The binder covered a largely hydrophobic surface of large ribosomal subunit protein uL23, formed by helices, neighbouring strands and the C-terminal tail, and edged by acidic side chains.

Target sequence: MSQKKEDPSPTFRRPKTLLLRRQPKYPRKSAPRRNKLDHYAIIKFPLTTESAVKKIEDNITLVFIVDVKVNKHQIKQAVKKLYDIDVAKVNTLIRPDGEKKAYVRLAPDYDALDVANKIGII

Starting binder sequence: PGSSDPEELYRIIVYILLFRYLKRMFKAGEDKKRIIRIIKKIIRRLEKELKESKNPAMKNYLIRKMKRLLRRVKA

Folding the sequences together gives this model.
């Protein structure tokens, strides 16, 4: 009978169950669902190597490192919301080191002059 | 700012779309003077952005491609 009584301590950190151990210590606080903050959590960072830039130039394909748990639809929505561009297709690959790489192909036809005027490039 | 800046990446995407569009304009035989003006403006802006860039490899690559296109259009 392992008698570890650290209740009434305000922070329960001990286990005890299954018979005794194991209750999560804090309430299951659900993360916000469907927040725009999810878009940052989904996409960790873009790859910016020269080979990644070449994929953008050749096929308008962005390369991101993303959370391993997200699926293609979540990635597609995150990119649309974060960059305000349409996404044609998402392919994913899980690397042996455990990171998920996402290849996000943008919609094939954008009015590049119109977009560039809106953001002040030209 | 971290190691990636979403706004900078968005601008890079737009520059790449512009590069592809300008190549199509040139192949279609559109007004060369207009194409040259746009390319020069893009190069100037890219060079300014390069000084503060978190993605200098991407911007250097774009500058190189734009300068190469400019030479082809001027020829």

The starting design, a 75-residue minibinder, laid helix 1 across this surface, with helix 2 beside the target's tail and helix 3 near target Val53 and Glu57. All structures and binding effects described here were computed, and none was measured. Each step changed the reference, meaning the best binder so far, and was compared with it.

## Step 1: P6A

Binder Pro6, early in helix 1, rested against target Tyr40. P6A left predicted binding about the same and was not kept. Alanine only grazed target Tyr83, suggesting that the proline contact mattered little.

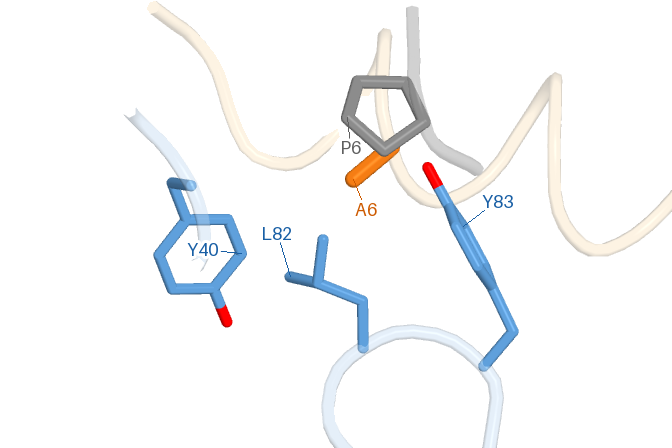
P6A with target Tyr40, Leu82 and Tyr83, showing the old side chain in gray, the new one in orange and target residues in blue. These views use one predicted model apiece and draw its polar contacts as dashes; the text goes by what most predictions agree on, which may be fewer bonds.

## Step 2: R20H/K23R/R45Q

Binder Arg20 hydrogen-bonded to the target backbone at Glu57 and Asp58, and binder Arg45 did so at Gly120 and Ile121; Lys23 had no steady partner. The variant was a better predicted binder and became the reference. His20 bonded to the backbone of target Ile56 and lay against Glu57 and Ile60, while binder Arg23 and Gln45 made only glancing contacts. Binder Leu17 also reached target Leu106. Closer seating of helix 1 may have helped, but no change was isolated.

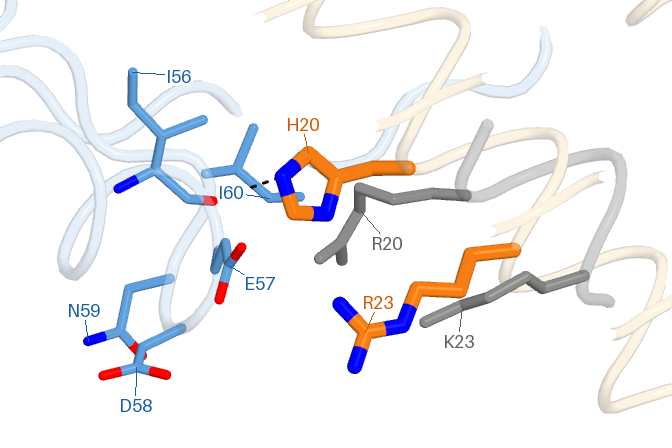
R20H and K23R beside target Ile56 to Ile60.

## Step 3: Y10M/Y21Q

Binder Tyr10 touched target Tyr83 and Ile119, and binder Tyr21 lay against target Tyr110, Ala112 and Leu113. The pair performed much like the reference in silico and was set aside. Met10 lost target Ile119, whereas Gln21 hydrogen-bonded to target Asp111 and the adjoining backbone. A loss and a gain may have cancelled.

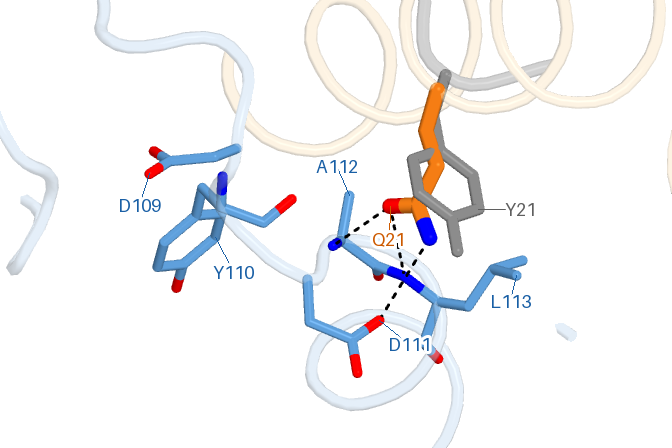
Y21Q beside target Asp109 to Leu113.

## Step 4: L9A/F19L

Binder Leu9 contacted target Pro46, Phe64 and Tyr83, while binder Phe19 had no lasting contact. Together, the changes were predicted to stabilize the complex and were carried forward. Ala9 retained only target Pro46, and Leu19 brushed target Glu57. Binder Ile13 now reached target Phe64, and binder His20 switched its hydrogen bond to target Tyr110. Less bulk may have let the helix resettle.

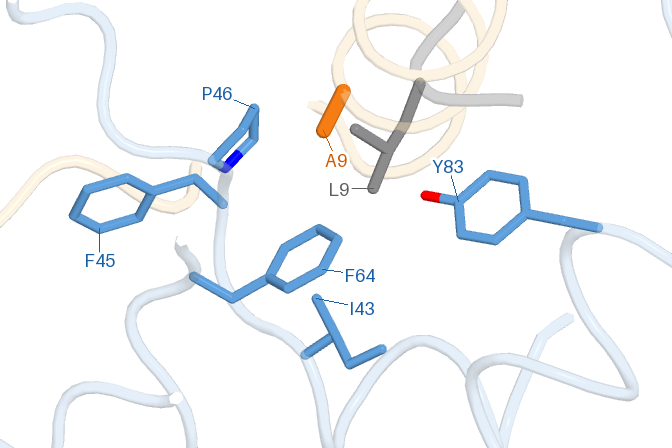
L9A with target Pro46, Phe64 and Tyr83.

## Step 5: R23M/I42K/M58E

Binder Arg23 grazed target Glu57, Ile42 in helix 2 met target Ile122, and Met58 in helix 3 covered target Thr48 and Val53. The variant was expected to be a far weaker binder and was discarded. It could not be placed reliably on the target. Putting charges at hydrophobic contacts was a plausible cause, although the individual effects were unresolved.

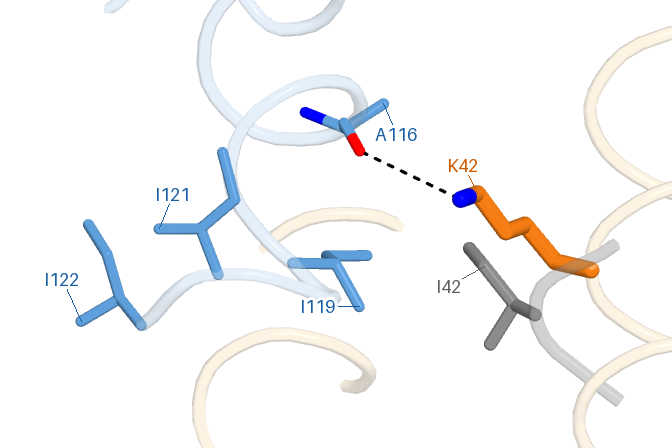
I42K with target Ala116, Ile119, Ile121 and Ile122.

## Step 6: R11A/I13L/K65E

Binder Arg11 hydrogen-bonded to the backbone of target Ile119, and binder Ile13 sat among target Pro46, Leu62, Phe64 and Tyr83. Lys65 in helix 3 formed a salt bridge with target Glu57. The combination underperformed in silico and was dropped. Both polar links disappeared, and Leu13 lost target Pro46. Any of these losses could have contributed, as could repulsion between the new glutamate and target Glu57.

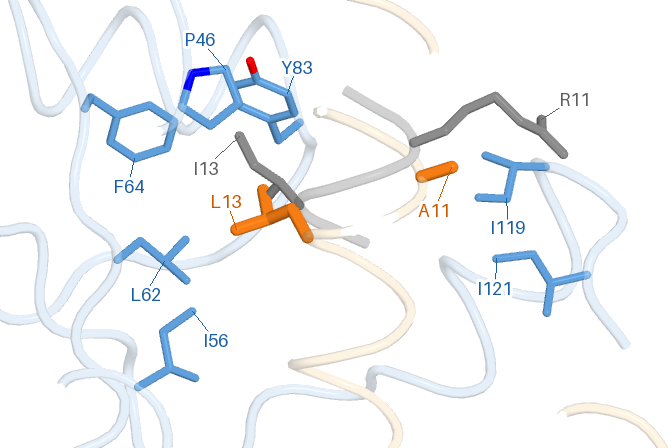
I13L and R11A with target Pro46, Leu62, Phe64, Tyr83 and Ile119.

## Step 7: Y15W

Binder Tyr15 leaned on Ile121 in the target's tail. Y15W gave a poorer predicted binder, so tyrosine stayed. Tryptophan preserved that contact and nearby binder residues gained packing on the tail, but binder Arg11 lost its hydrogen bond to target Ile119. The larger ring may have disturbed the local fit.

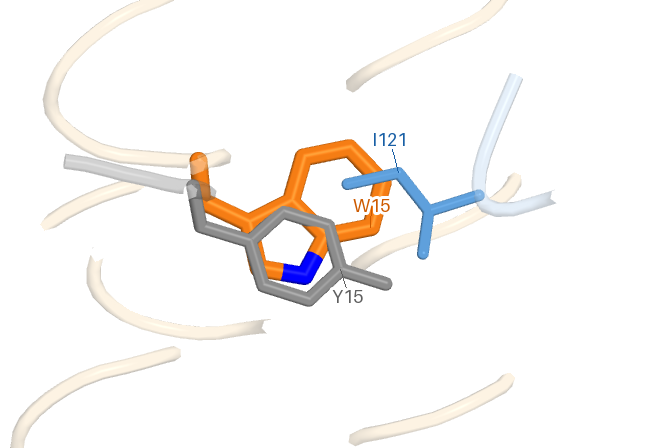
Y15W beside target Ile121.

## Step 8: I13Y/L18H/Y21M

Binder Ile13 occupied the patch around target Leu62. Binder Leu18 and Tyr21 both touched target Ala112 and Leu113, and also Ala116 and Tyr110, respectively. These changes were predicted to destabilize the complex severely and were rejected. No trustworthy bound arrangement emerged. Crowding by tyrosine or burial of polar histidine might have been responsible.

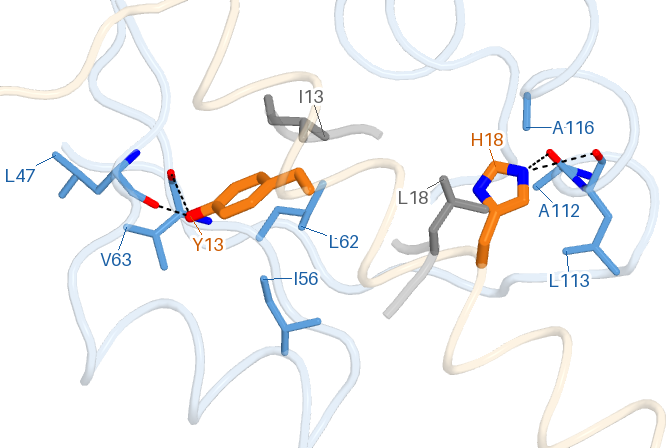
I13Y and L18H with target Ile56, Leu62, Ala112, Leu113 and Ala116.

## Step 9: Y21Q

Binder Tyr21 still lay against target Tyr110, Ala112 and Leu113. Y21Q alone produced a far better predicted binder, which became the reference. Glutamine stayed against target Tyr110 and hydrogen-bonded to Asp111 and the Ala112 backbone. Its amide, both a donor and an acceptor, probably suited the polar groups at the start of this target helix. In hindsight, Y10M may have masked this benefit in step 3, although the reference then was different.

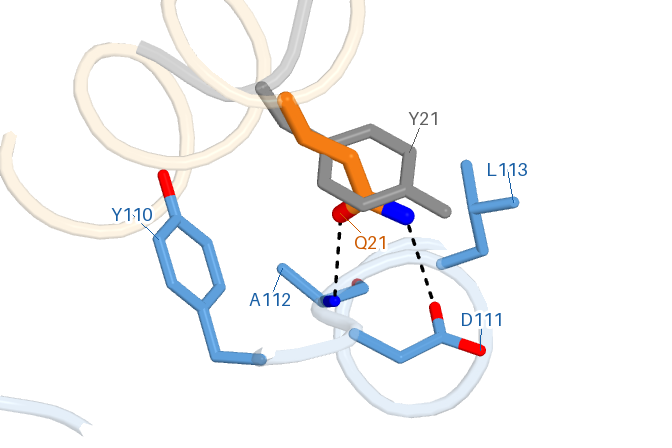
Y21Q with target Tyr110, Asp111, Ala112 and Leu113.

## Step 10: L17W

Binder Leu17 nestled against target Leu106 and Tyr110, its backbone hydrogen-bonding to the latter. L17W underperformed by a wide margin in silico and was not retained. Tryptophan additionally reached target Ile85, Ala112 and Val115, but binder Arg24 lost its bond to the backbone of target Pro108. Despite the broader contact, the ring was probably too large for the site.

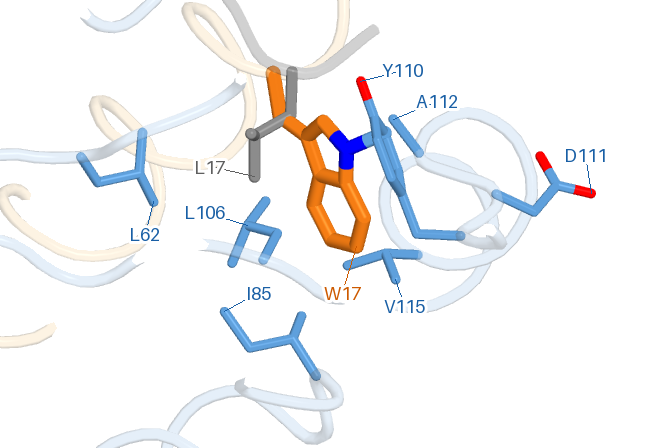
L17W with target Ile85, Leu106, Tyr110, Ala112 and Val115.

## Step 11: L17I/R24I

Binder Leu17 contacted target Leu106 and Tyr110, while binder Arg24 touched target Asp109 and bonded to the backbone of Pro108 and Tyr110. The variant was expected to be a much weaker binder, and the reference stood. Ile17 kept its packing without the backbone hydrogen bond, and Ile24 had no steady partner. Lost polar links or an awkward fit of the β-branched Ile17 could explain the decline.

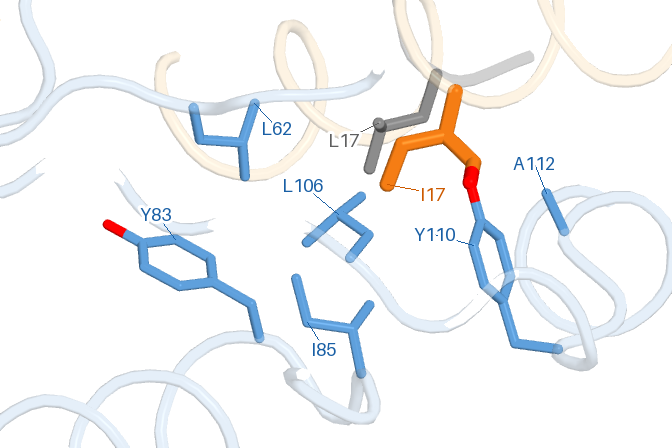
L17I with target Leu106, Tyr110 and Ala112.

## Step 12: I16A

Binder Ile16 pressed against target Val53 and Ile56. I16A was predicted to stabilize the complex greatly and was adopted. Alanine touched only target Ile56, but binder Ile13 and Leu17 now reached that residue too, and binder Leu19 settled against target Glu57. Binder Ala9 lost target Pro46, and binder Leu17 lost its backbone hydrogen bond. The smaller side chain probably let its neighbours approach the target helix, outweighing those losses.

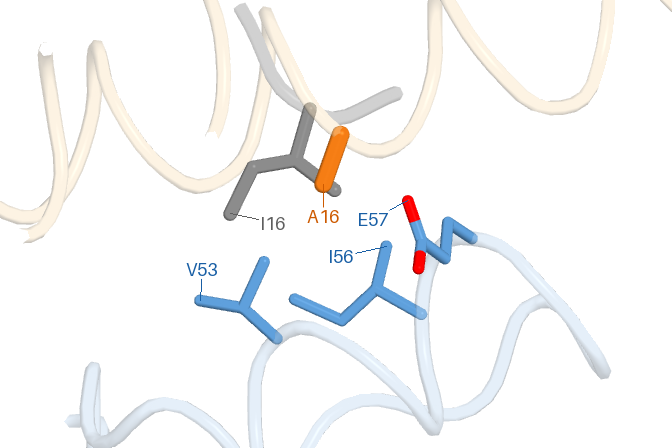
I16A with target Val53, Ile56 and Glu57.

## Step 13: V14W

Binder Val14 fitted among target Val115, Ala116, Ile119 and Ile121. V14W yielded a poorer predicted binder and was dropped. Tryptophan reached target Ile85 and Ala112 but left Ala116, while binder Arg11 and Gln45 lost their links to target Ile119 and Ile121, respectively. The added bulk may have displaced the tail.

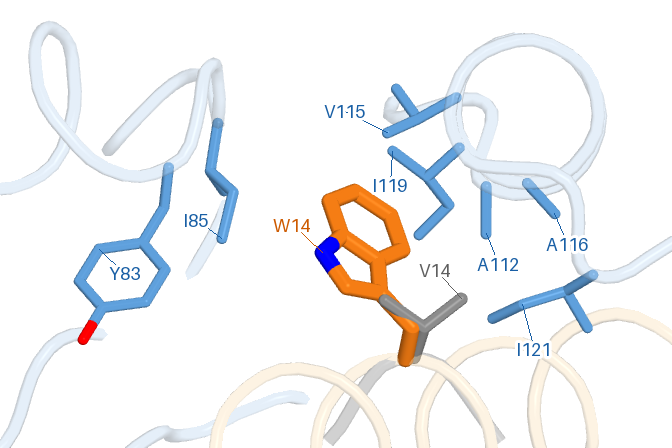
V14W with target Ile85, Ala112, Val115, Ile119 and Ile121.

## Step 14: F26L/K40R/M58I

Binder Phe26 and Lys40 had no persistent target contacts, whereas binder Met58 touched target Glu50 and Val53. Predicted binding was essentially unchanged, and the reference remained. Ile58 kept the same partners and the other two positions stayed unengaged, which probably explained the neutral result.

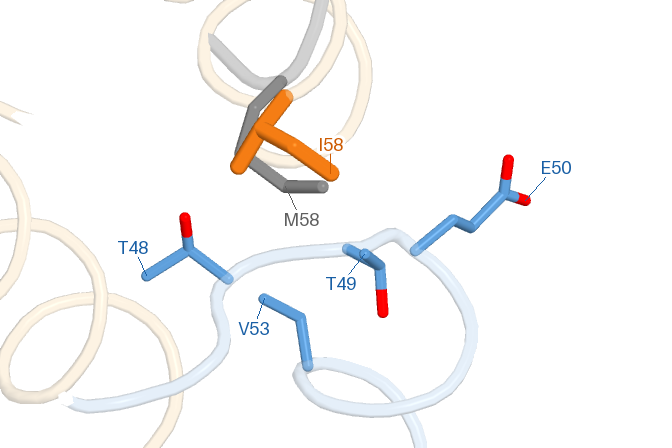
M58I with target Thr48, Thr49, Glu50 and Val53.

## Step 15: M58I

Binder Met58, against target Glu50 and Val53, was next changed alone. M58I roughly matched the reference in silico and was not kept. The contacts again persisted, suggesting that either hydrophobic side chain served.

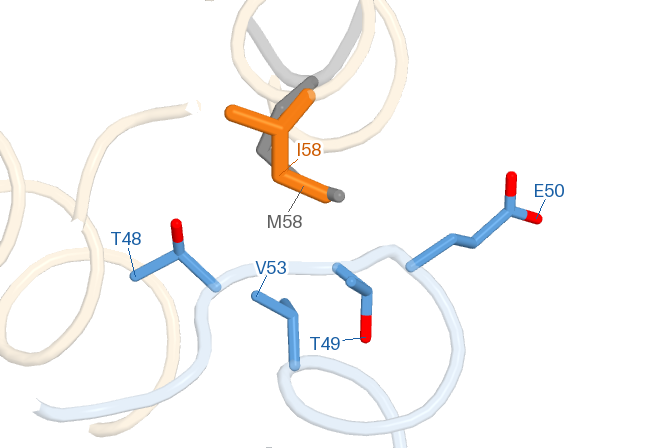
M58I beside target Thr48 to Glu50 and Val53.

## Step 16: Y15M/L17V/Q21Y

Binder Tyr15 met target Ile121, binder Leu17 lay among target Ile56, Ile60, Leu106 and Tyr110, and binder Gln21 bonded to target Asp111 and Ala112. The combination was predicted to destabilize the complex and was rejected. Met15 kept its partner, but Val17 lost target Ile60 and Tyr21 made no hydrogen bonds to the target. The salt bridge from binder Arg23 to target Asp58 also vanished. Given step 9, losing glutamine probably contributed.

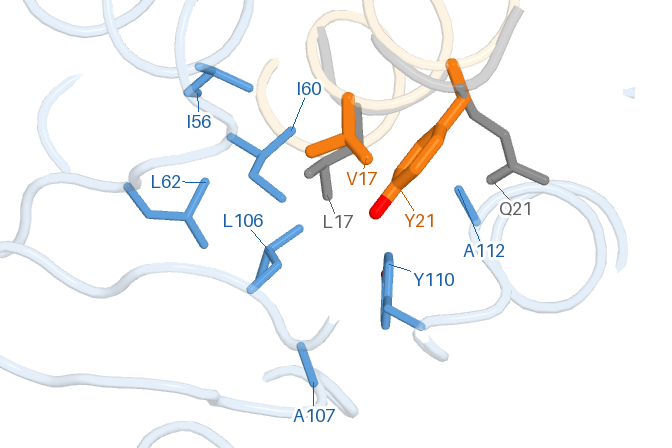
L17V and Q21Y with target Ile56, Ile60, Leu106, Tyr110 and Ala112.

## Step 17: K27R

Binder Lys27, late in helix 1, had no stable target contact. K27R made no appreciable difference to predicted binding and was not adopted. Arginine likewise found no partner, so a neutral effect was unsurprising.

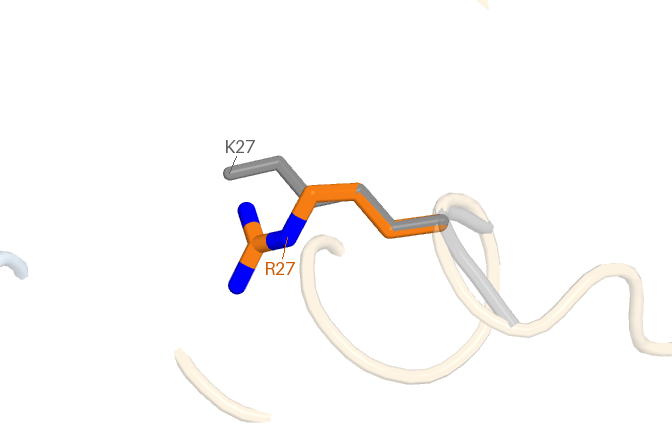
K27R, with no target residue near enough to be drawn.

## The resulting design and the target's preferences

The best design was the step 12 reference, carrying L9A/I16A/F19L/R20H/Y21Q/K23R/R45Q. It was a far better predicted binder than the start, and its interface was modelled with confidence.

Final binder sequence: PGSSDPEEAYRIIVYALLLHQLRRMFKAGEDKKRIIRIIKKIIRQLEKELKESKNPAMKNYLIRKMKRLLRRVKA

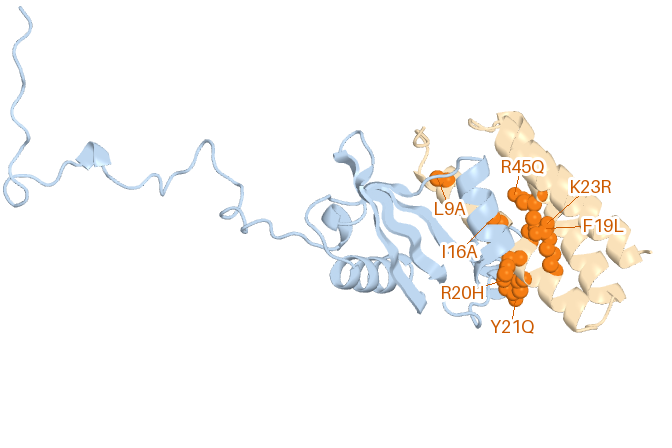
The whole final complex, with the target in pale blue, the binder in pale orange and side chains differing from the start as orange spheres.

The predictions favored a hydrophobic face on binder helix 1, built from Tyr10, Ile13, Val14, Leu17 and Leu18. The clearest gains came from a small alanine at position 16, facing target Ile56, and a hydrogen-bonding glutamine at position 21, facing target Asp111 and Ala112. Binder Ala9, Leu19, His20, Arg23 and Gln45 were supported only in combination.

Around this core, the favored design held the target's C-terminal end with binder Arg11, Tyr15 and Ile42, and paired binder Arg23 and Lys65 with target Asp58 and Glu57. Binder position 58 accepted methionine or isoleucine.

The predictions argued against tryptophan at binder positions 14, 15 and 17, even where it added contacts. Less certainly, because these changes came in groups, they disfavored charges at 42 and 58, polar rings at 13 and 18, β-branched residues at 17, and removal of the basic side chains at 11, 24 and 65.